Biochemist: The target is a GNAT acetyltransferase domain-containing protein from Propionivibrio.

Target sequence: MSSPEEIHYSVSARLDAEELGQLLAAAAGSAYTEAMLTRLIEGSTAYVTARAGDRLVGFGRLLSDGAVTAYINNMAVSPDHQDRGIGGRLLDLLVETAGEVKSIYLYTDTADAFYLRHDFRPSEKRLYVRRRDDTSSIDAPQS

Starting nanobody, numbered sequentially: QVQLQESGGGLVQAGGSLRLSCAASGNISSFGVMGWYRQAPGKEREFVAAIFKSGTTLYADSVKGRFTISRDNAKNTVYLQMNSLKPEDTAVYYCASIGTGYWGQGTQVTVSS

Folding the sequences together gives this model.
Amino acid sequence: MSSPEEIHYSVSARLDAEELGQLLAAAAGSAYTEAMLTRLIEGSTAYVTARAGDRLVGFGRLLSDGAVTAYINNMAVSPDHQDRGIGGRLLDLLVETAGEVKSIYLYTDTADAFYLRHDFRPSEKRLYVRRRDDTSSIDAPQS
Amino acid sequence: QVQLQESGGGLVQAGGSLRLSCAASGNISSFGVMGWYRQAPGKEREFVAAIFKSGTTLYADSVKGRFTISRDNAKNTVYLQMNSLKPEDTAVYYCASIGTGYWGQGTQVTVSS
Repeated sequence: MSSPEEIHYSVSARLDAEELGQLLAAAAGSAYTEAMLTRLIEGSTAYVTARAGDRLVGFGRLLSDGAVTAYINNMAVSPDHQDRGIGGRLLDLLVETAGEVKSIYLYTDTADAFYLRHDFRPSEKRLYVRRRDDTSSIDAPQS
Repeated sequence: QVQLQESGGGLVQAGGSLRLSCAASGNISSFGVMGWYRQAPGKEREFVAAIFKSGTTLYADSVKGRFTISRDNAKNTVYLQMNSLKPEDTAVYYCASIGTGYWGQGTQVTVSS
């Protein structure tokens, strides 16, 4: 067996929209345009990347006011690098990056056990969402 | 309000050392992570090093083994010890409170051959 692969973590380091898009598609089935990814990278308060050599294998981002509210989103680990603690390391770094903010929020469809192990708890409050596709579409015919 | 002020930059010959300091107004232990970034002329700002409240440190591959980030909570200061400097380390170095939007003004480091 070759030498163990080393994973390198960085905070808000240079990140290409194309490589992020590939990771998010592979890990989460997300279909962001390159323009949306560029704005996502620029608009995040911070983000953490995990790399094996030059290859992006993990990502997660933070939106925060630095005092009251932070939101973690787009947690992703490449399928071929899962179960190696990368997701946990990304989450720990993001929580520490949030600092002493009062509350950190996220939502998940499928990763309840992971977030419970990292001291997140389900909220009793409902999440309300306004989606552009659910309210209307540009030029959509009326039925 | 947080103000960050870098110091310790200057001109140094290749192979030399410098120690950068980042003095913060306020308690830096309230920030989740403090970091150093650098920007060479005509290039994008790049990550150099970060230190978390827990003491965890992260380094860019290009500086690992040569640079050491540390913090002194009593002095409210973050340091970057830069050893074995190379001409490609020439840049303006910025201290940042990552995730809060607070940045220092930058300090010039110039490494001559």

Structural biologist: All structures and binding outcomes here are computed predictions, not measurements.

Biochemist: Does F52M, in the binder's CDR2, make a tighter or a looser binder?

Structural biologist: Far looser, by prediction. F52 lies against target V11, L93 and E96, whereas methionine yields no reliable complex. A flexible chain probably cannot replace the broad, rigid ring.

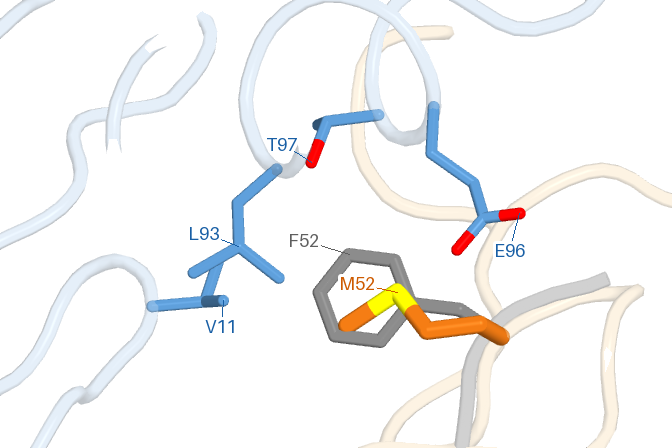
F52M near target V11, L93, E96 and T97, with the old side chain gray, the new orange and the target blue. Dashes in these pictures mark polar contacts in a single prediction; a bond that most other predictions lack is treated as absent in the text.

Biochemist: Is L58F, also in CDR2, predicted to bind more tightly than the starting design?

Structural biologist: No, much less tightly. L58 nestles against target Y9 and L93, and with phenylalanine the binder's placement becomes uncertain. The ring may be too bulky there.

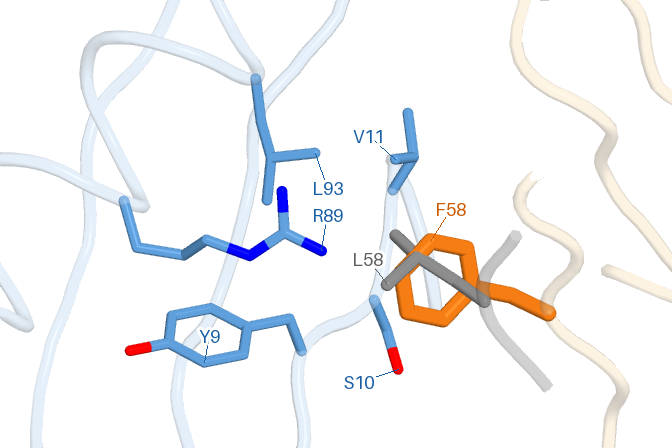
L58F beside target Y9, V11, R89 and L93.

Biochemist: Would A50V impair recognition?

Structural biologist: No, predicted recognition improves, so this becomes the incumbent. The CDR2 alanine has no consistent contact, while valine reaches V11 on a target strand. Its two extra methyl groups plausibly fill a hydrophobic gap.

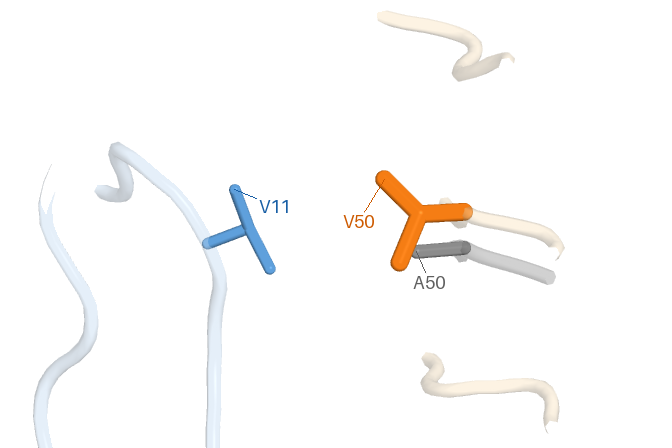
A50V next to target V11.

Biochemist: Would S30D, F52L and S54G together leave binding unaffected?

Structural biologist: No, predicted binding drops sharply, with no dependable pose. In the incumbent, S30 grazes target E100, F52 contacts L93 and E96, and S54 hydrogen-bonds to E96. Aspartate could repel E100, leucine offers less surface and glycine lacks a hydroxyl, but this step cannot separate those effects.

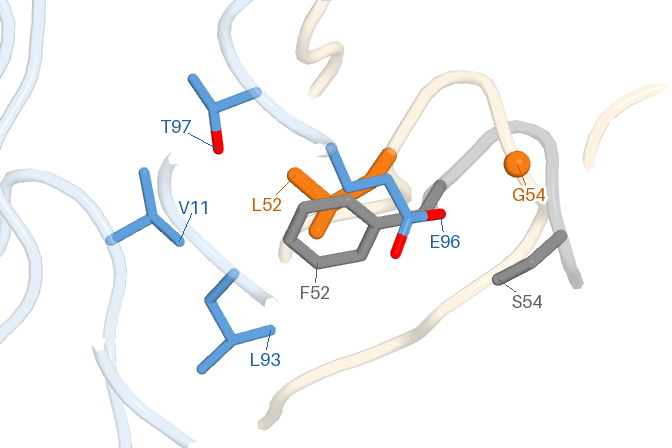
F52L and S54G with target V11, L93, E96 and T97.

Biochemist: Does V33A, in CDR1, favour binding or disfavour it?

Structural biologist: The prediction favours it, and it joins A50V in the incumbent. Alanine touches target T97 just as valine does, while binder F47 gains contact with V11 and F52 with T97. The smaller side chain may let the surfaces settle closer.

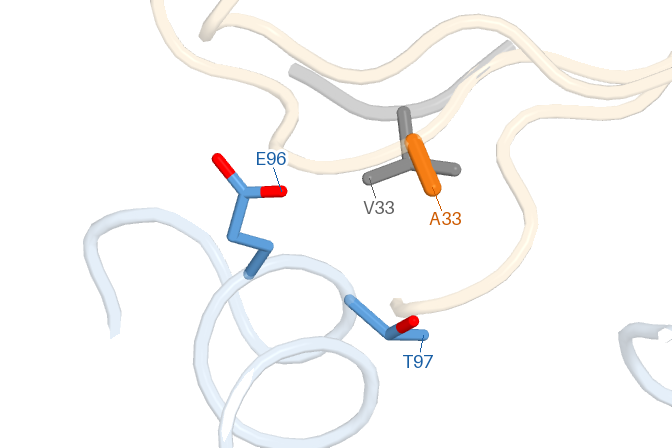
V33A near target E96 and T97.

Biochemist: Tighter or looser with G99A, in CDR3?

Structural biologist: Neither; predicted affinity roughly matches the incumbent's, so it isn't kept. Glycine skims target T45, S64, G66 and T97, and alanine rests on A98. That small contact apparently adds little.

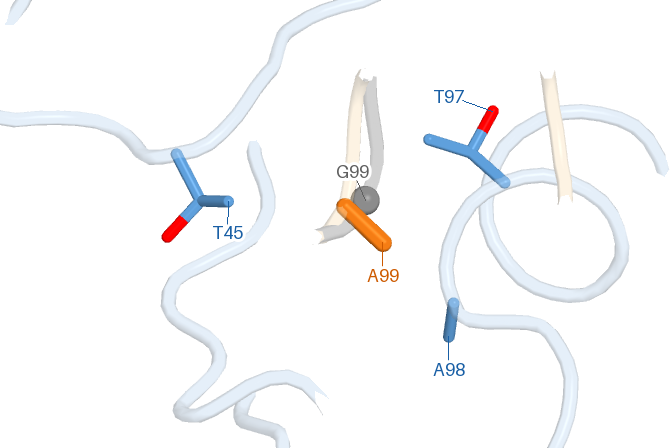
G99A with target T45, T97 and A98.

Biochemist: Does T100P, next along the binder, bind more tightly?

Structural biologist: No, less tightly in the model, so threonine stays. It brushes target G66, while proline finds no lasting contact, although binder E44 now touches target R14. Proline's constrained backbone may suit this version of the loop poorly.

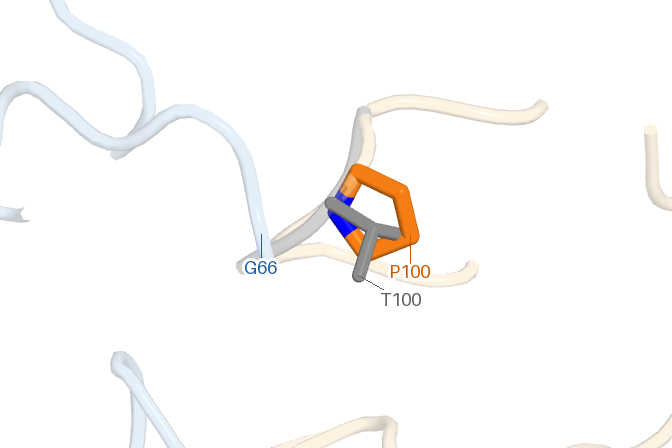
T100P near target G66.

Biochemist: Would S30R impair recognition?

Structural biologist: No, predicted recognition holds about steady, and the incumbent stands. Serine only skirts target G99 and E100; arginine lies against E100 and forms a salt bridge. Binder K53 already pairs with that glutamate, so a second positive charge may be redundant.

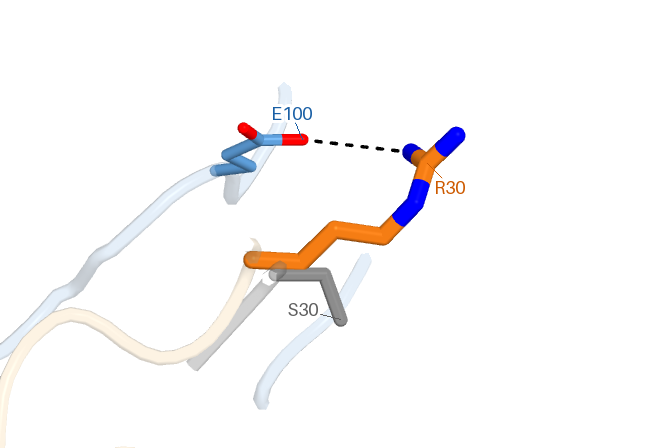
S30R beside target E100.

Biochemist: Would V50L, K53S and S54K together leave binding unaffected?

Structural biologist: No, predicted binding falls steeply, and no convincing complex emerges. The mutations disturb V50's packing on target V11, K53's salt bridge to E100 and S54's hydrogen bond to E96. Shifting the lysine along by one evidently doesn't compensate, though any of the three could be responsible.

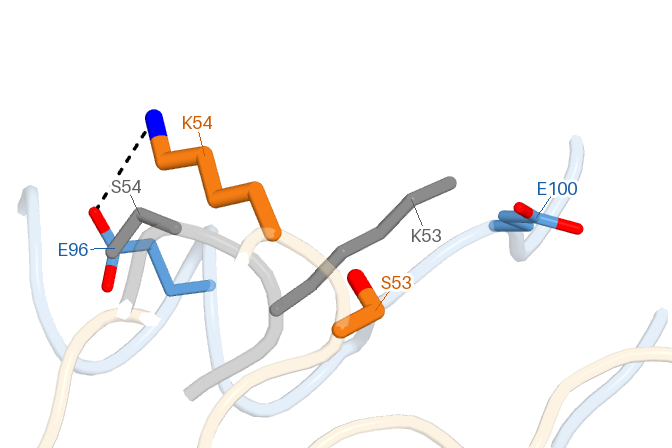
S54K and K53S with target E96 and E100.

Biochemist: Does F52L on its own favour binding?

Structural biologist: It strongly disfavours it, by prediction. Leucine keeps target L93 and E96 but loses T97. Binder F47 also loses V11, and D61 loses its packing and hydrogen bond with H8. Taken with methionine, this suggests hydrophobicity isn't enough: the ring seems to seat the wider interface.

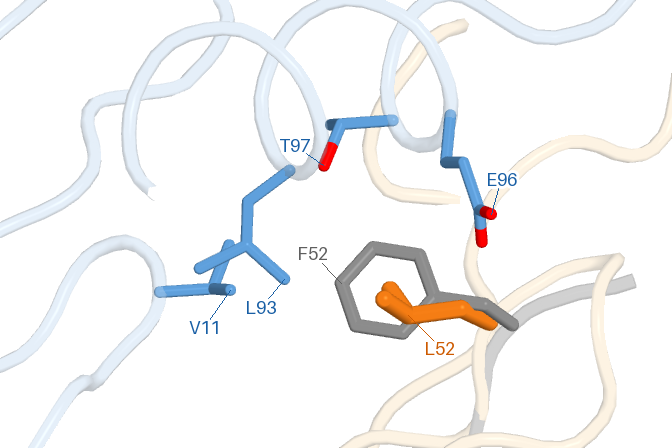
F52L against target V11, L93, E96 and T97.

Biochemist: Tighter or looser with F52A, S54K and I98L?

Structural biologist: Predicted to be far looser, without a trustworthy pose. In the incumbent, F52 covers the target helix at L93, E96 and T97, S54 bonds to E96, and I98 touches V11 and T97. Losing the ring could suffice, so we learn little about the other two.

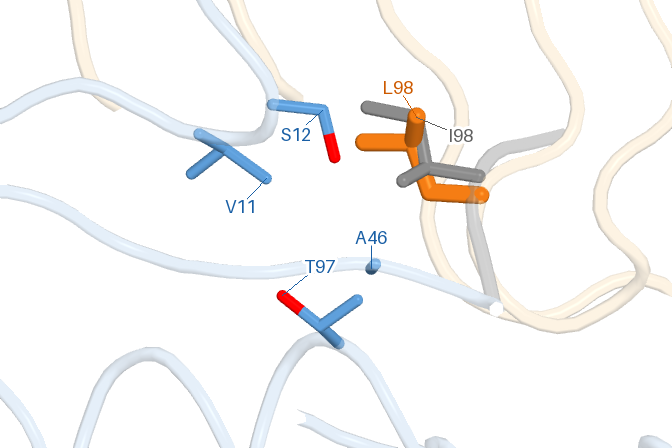
I98L near target V11, S12, A46 and T97.

Biochemist: Does G32R, in CDR1, bind more tightly?

Structural biologist: No, far less tightly in the prediction. Glycine sits just within reach of target E96 and G99, and arginine leaves the docking unresolved. Despite the nearby acid, there may be no room, or the loop may need glycine's flexibility.

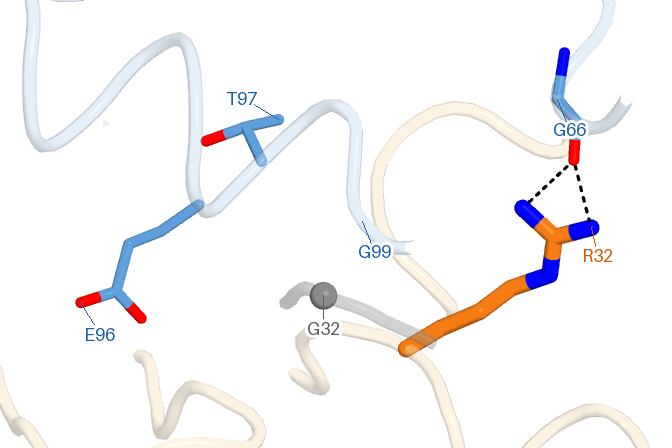
G32R with target G66, E96, T97 and G99.

Biochemist: Would G99A, T100P and G101K together impair recognition?

Structural biologist: No, predicted recognition improves, and all three are carried forward. The two glycines and threonine offer only glancing contacts at most. Now A99 rests on target T97, P100 on G66, and K101 on T45 while hydrogen-bonding to the S44 backbone, although binder I98 loses V11. Alone, G99A is neutral and T100P unfavourable, so lysine may drive the gain or the three may cooperate. G101K is never isolated.

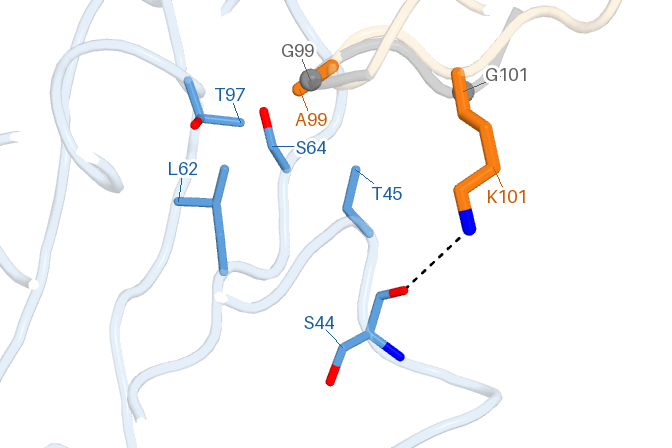
G99A and G101K with target S44, T45, S64 and T97.

Biochemist: Would K53R, A99G and K101Q leave the new incumbent's binding unaffected?

Structural biologist: No, predicted binding drops a long way, so they are discarded. Arginine preserves the salt bridge to target E100, but glycine only grazes T97 and its neighbours. Glutamine loses the S44 hydrogen bond and scarcely reaches T45, and binder E44 loses a salt bridge to target R14. I suspect the loosened CDR3, though no single mutation can be blamed.

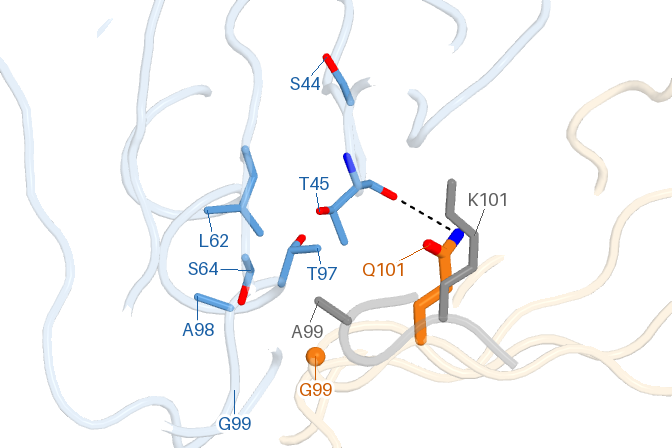
A99G and K101Q near target S44, T45, T97 and A98.

Biochemist: Does A99Q favour binding or disfavour it?

Structural biologist: The model disfavours it, so alanine stays. Glutamine trades target T97 for packing on G66 and A98, plus hydrogen bonds to S64 and the G66 backbone. However, binder P100 loses G66, Y37 loses S12, and the salt bridge from E44 to R14 breaks. The longer side chain seems to win its bonds by displacing the binder.

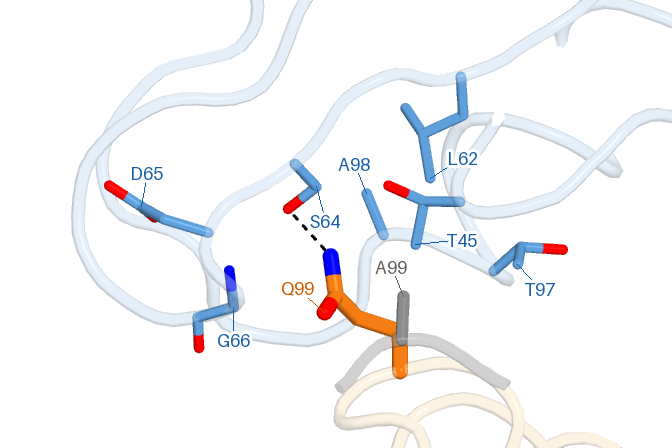
A99Q among target S64, G66, T97 and A98.

Biochemist: Which design is best overall?

Structural biologist: The one carrying V33A, A50V, G99A, T100P and G101K. It has a confidently modelled interface and is predicted to bind far better than the start.

Final sequence: QVQLQESGGGLVQAGGSLRLSCAASGNISSFGAMGWYRQAPGKEREFVAVIFKSGTTLYADSVKGRFTISRDNAKNTVYLQMNSLKPEDTAVYYCASIAPKYWGQGTQVTVSS

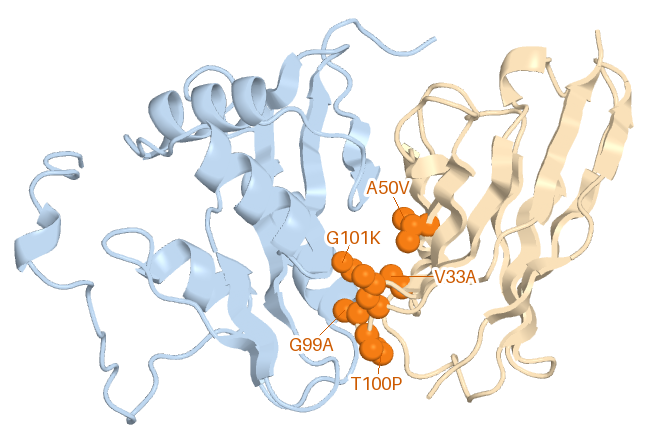
The final complex, with the target pale blue, the binder pale orange and the side chains that differ from the start as orange spheres.

Biochemist: What does this target want from a binder?

Structural biologist: The predictions favour a snug hydrophobic centre: binder F52's ring on the helix at L93, E96 and T97, valine at 50 against V11, leucine at 58 against Y9 and L93, and a small alanine at 33. Around it, binder K53 offers a positive charge to E100 and S54 a hydrogen bond to E96. Framework residues Y37, E44, F47 and D61 hold the target from H8 to R14, though none is varied. In CDR3, A99, P100 and K101 are favoured as a set, reaching target T97, G66, S44 and T45.

The predictions argue against replacing the ring at binder position 52, or introducing phenylalanine at 58, arginine at 32, glutamine at 99 or proline alone at 100. An added salt bridge or hydrogen bond need not help, especially if it costs contacts elsewhere.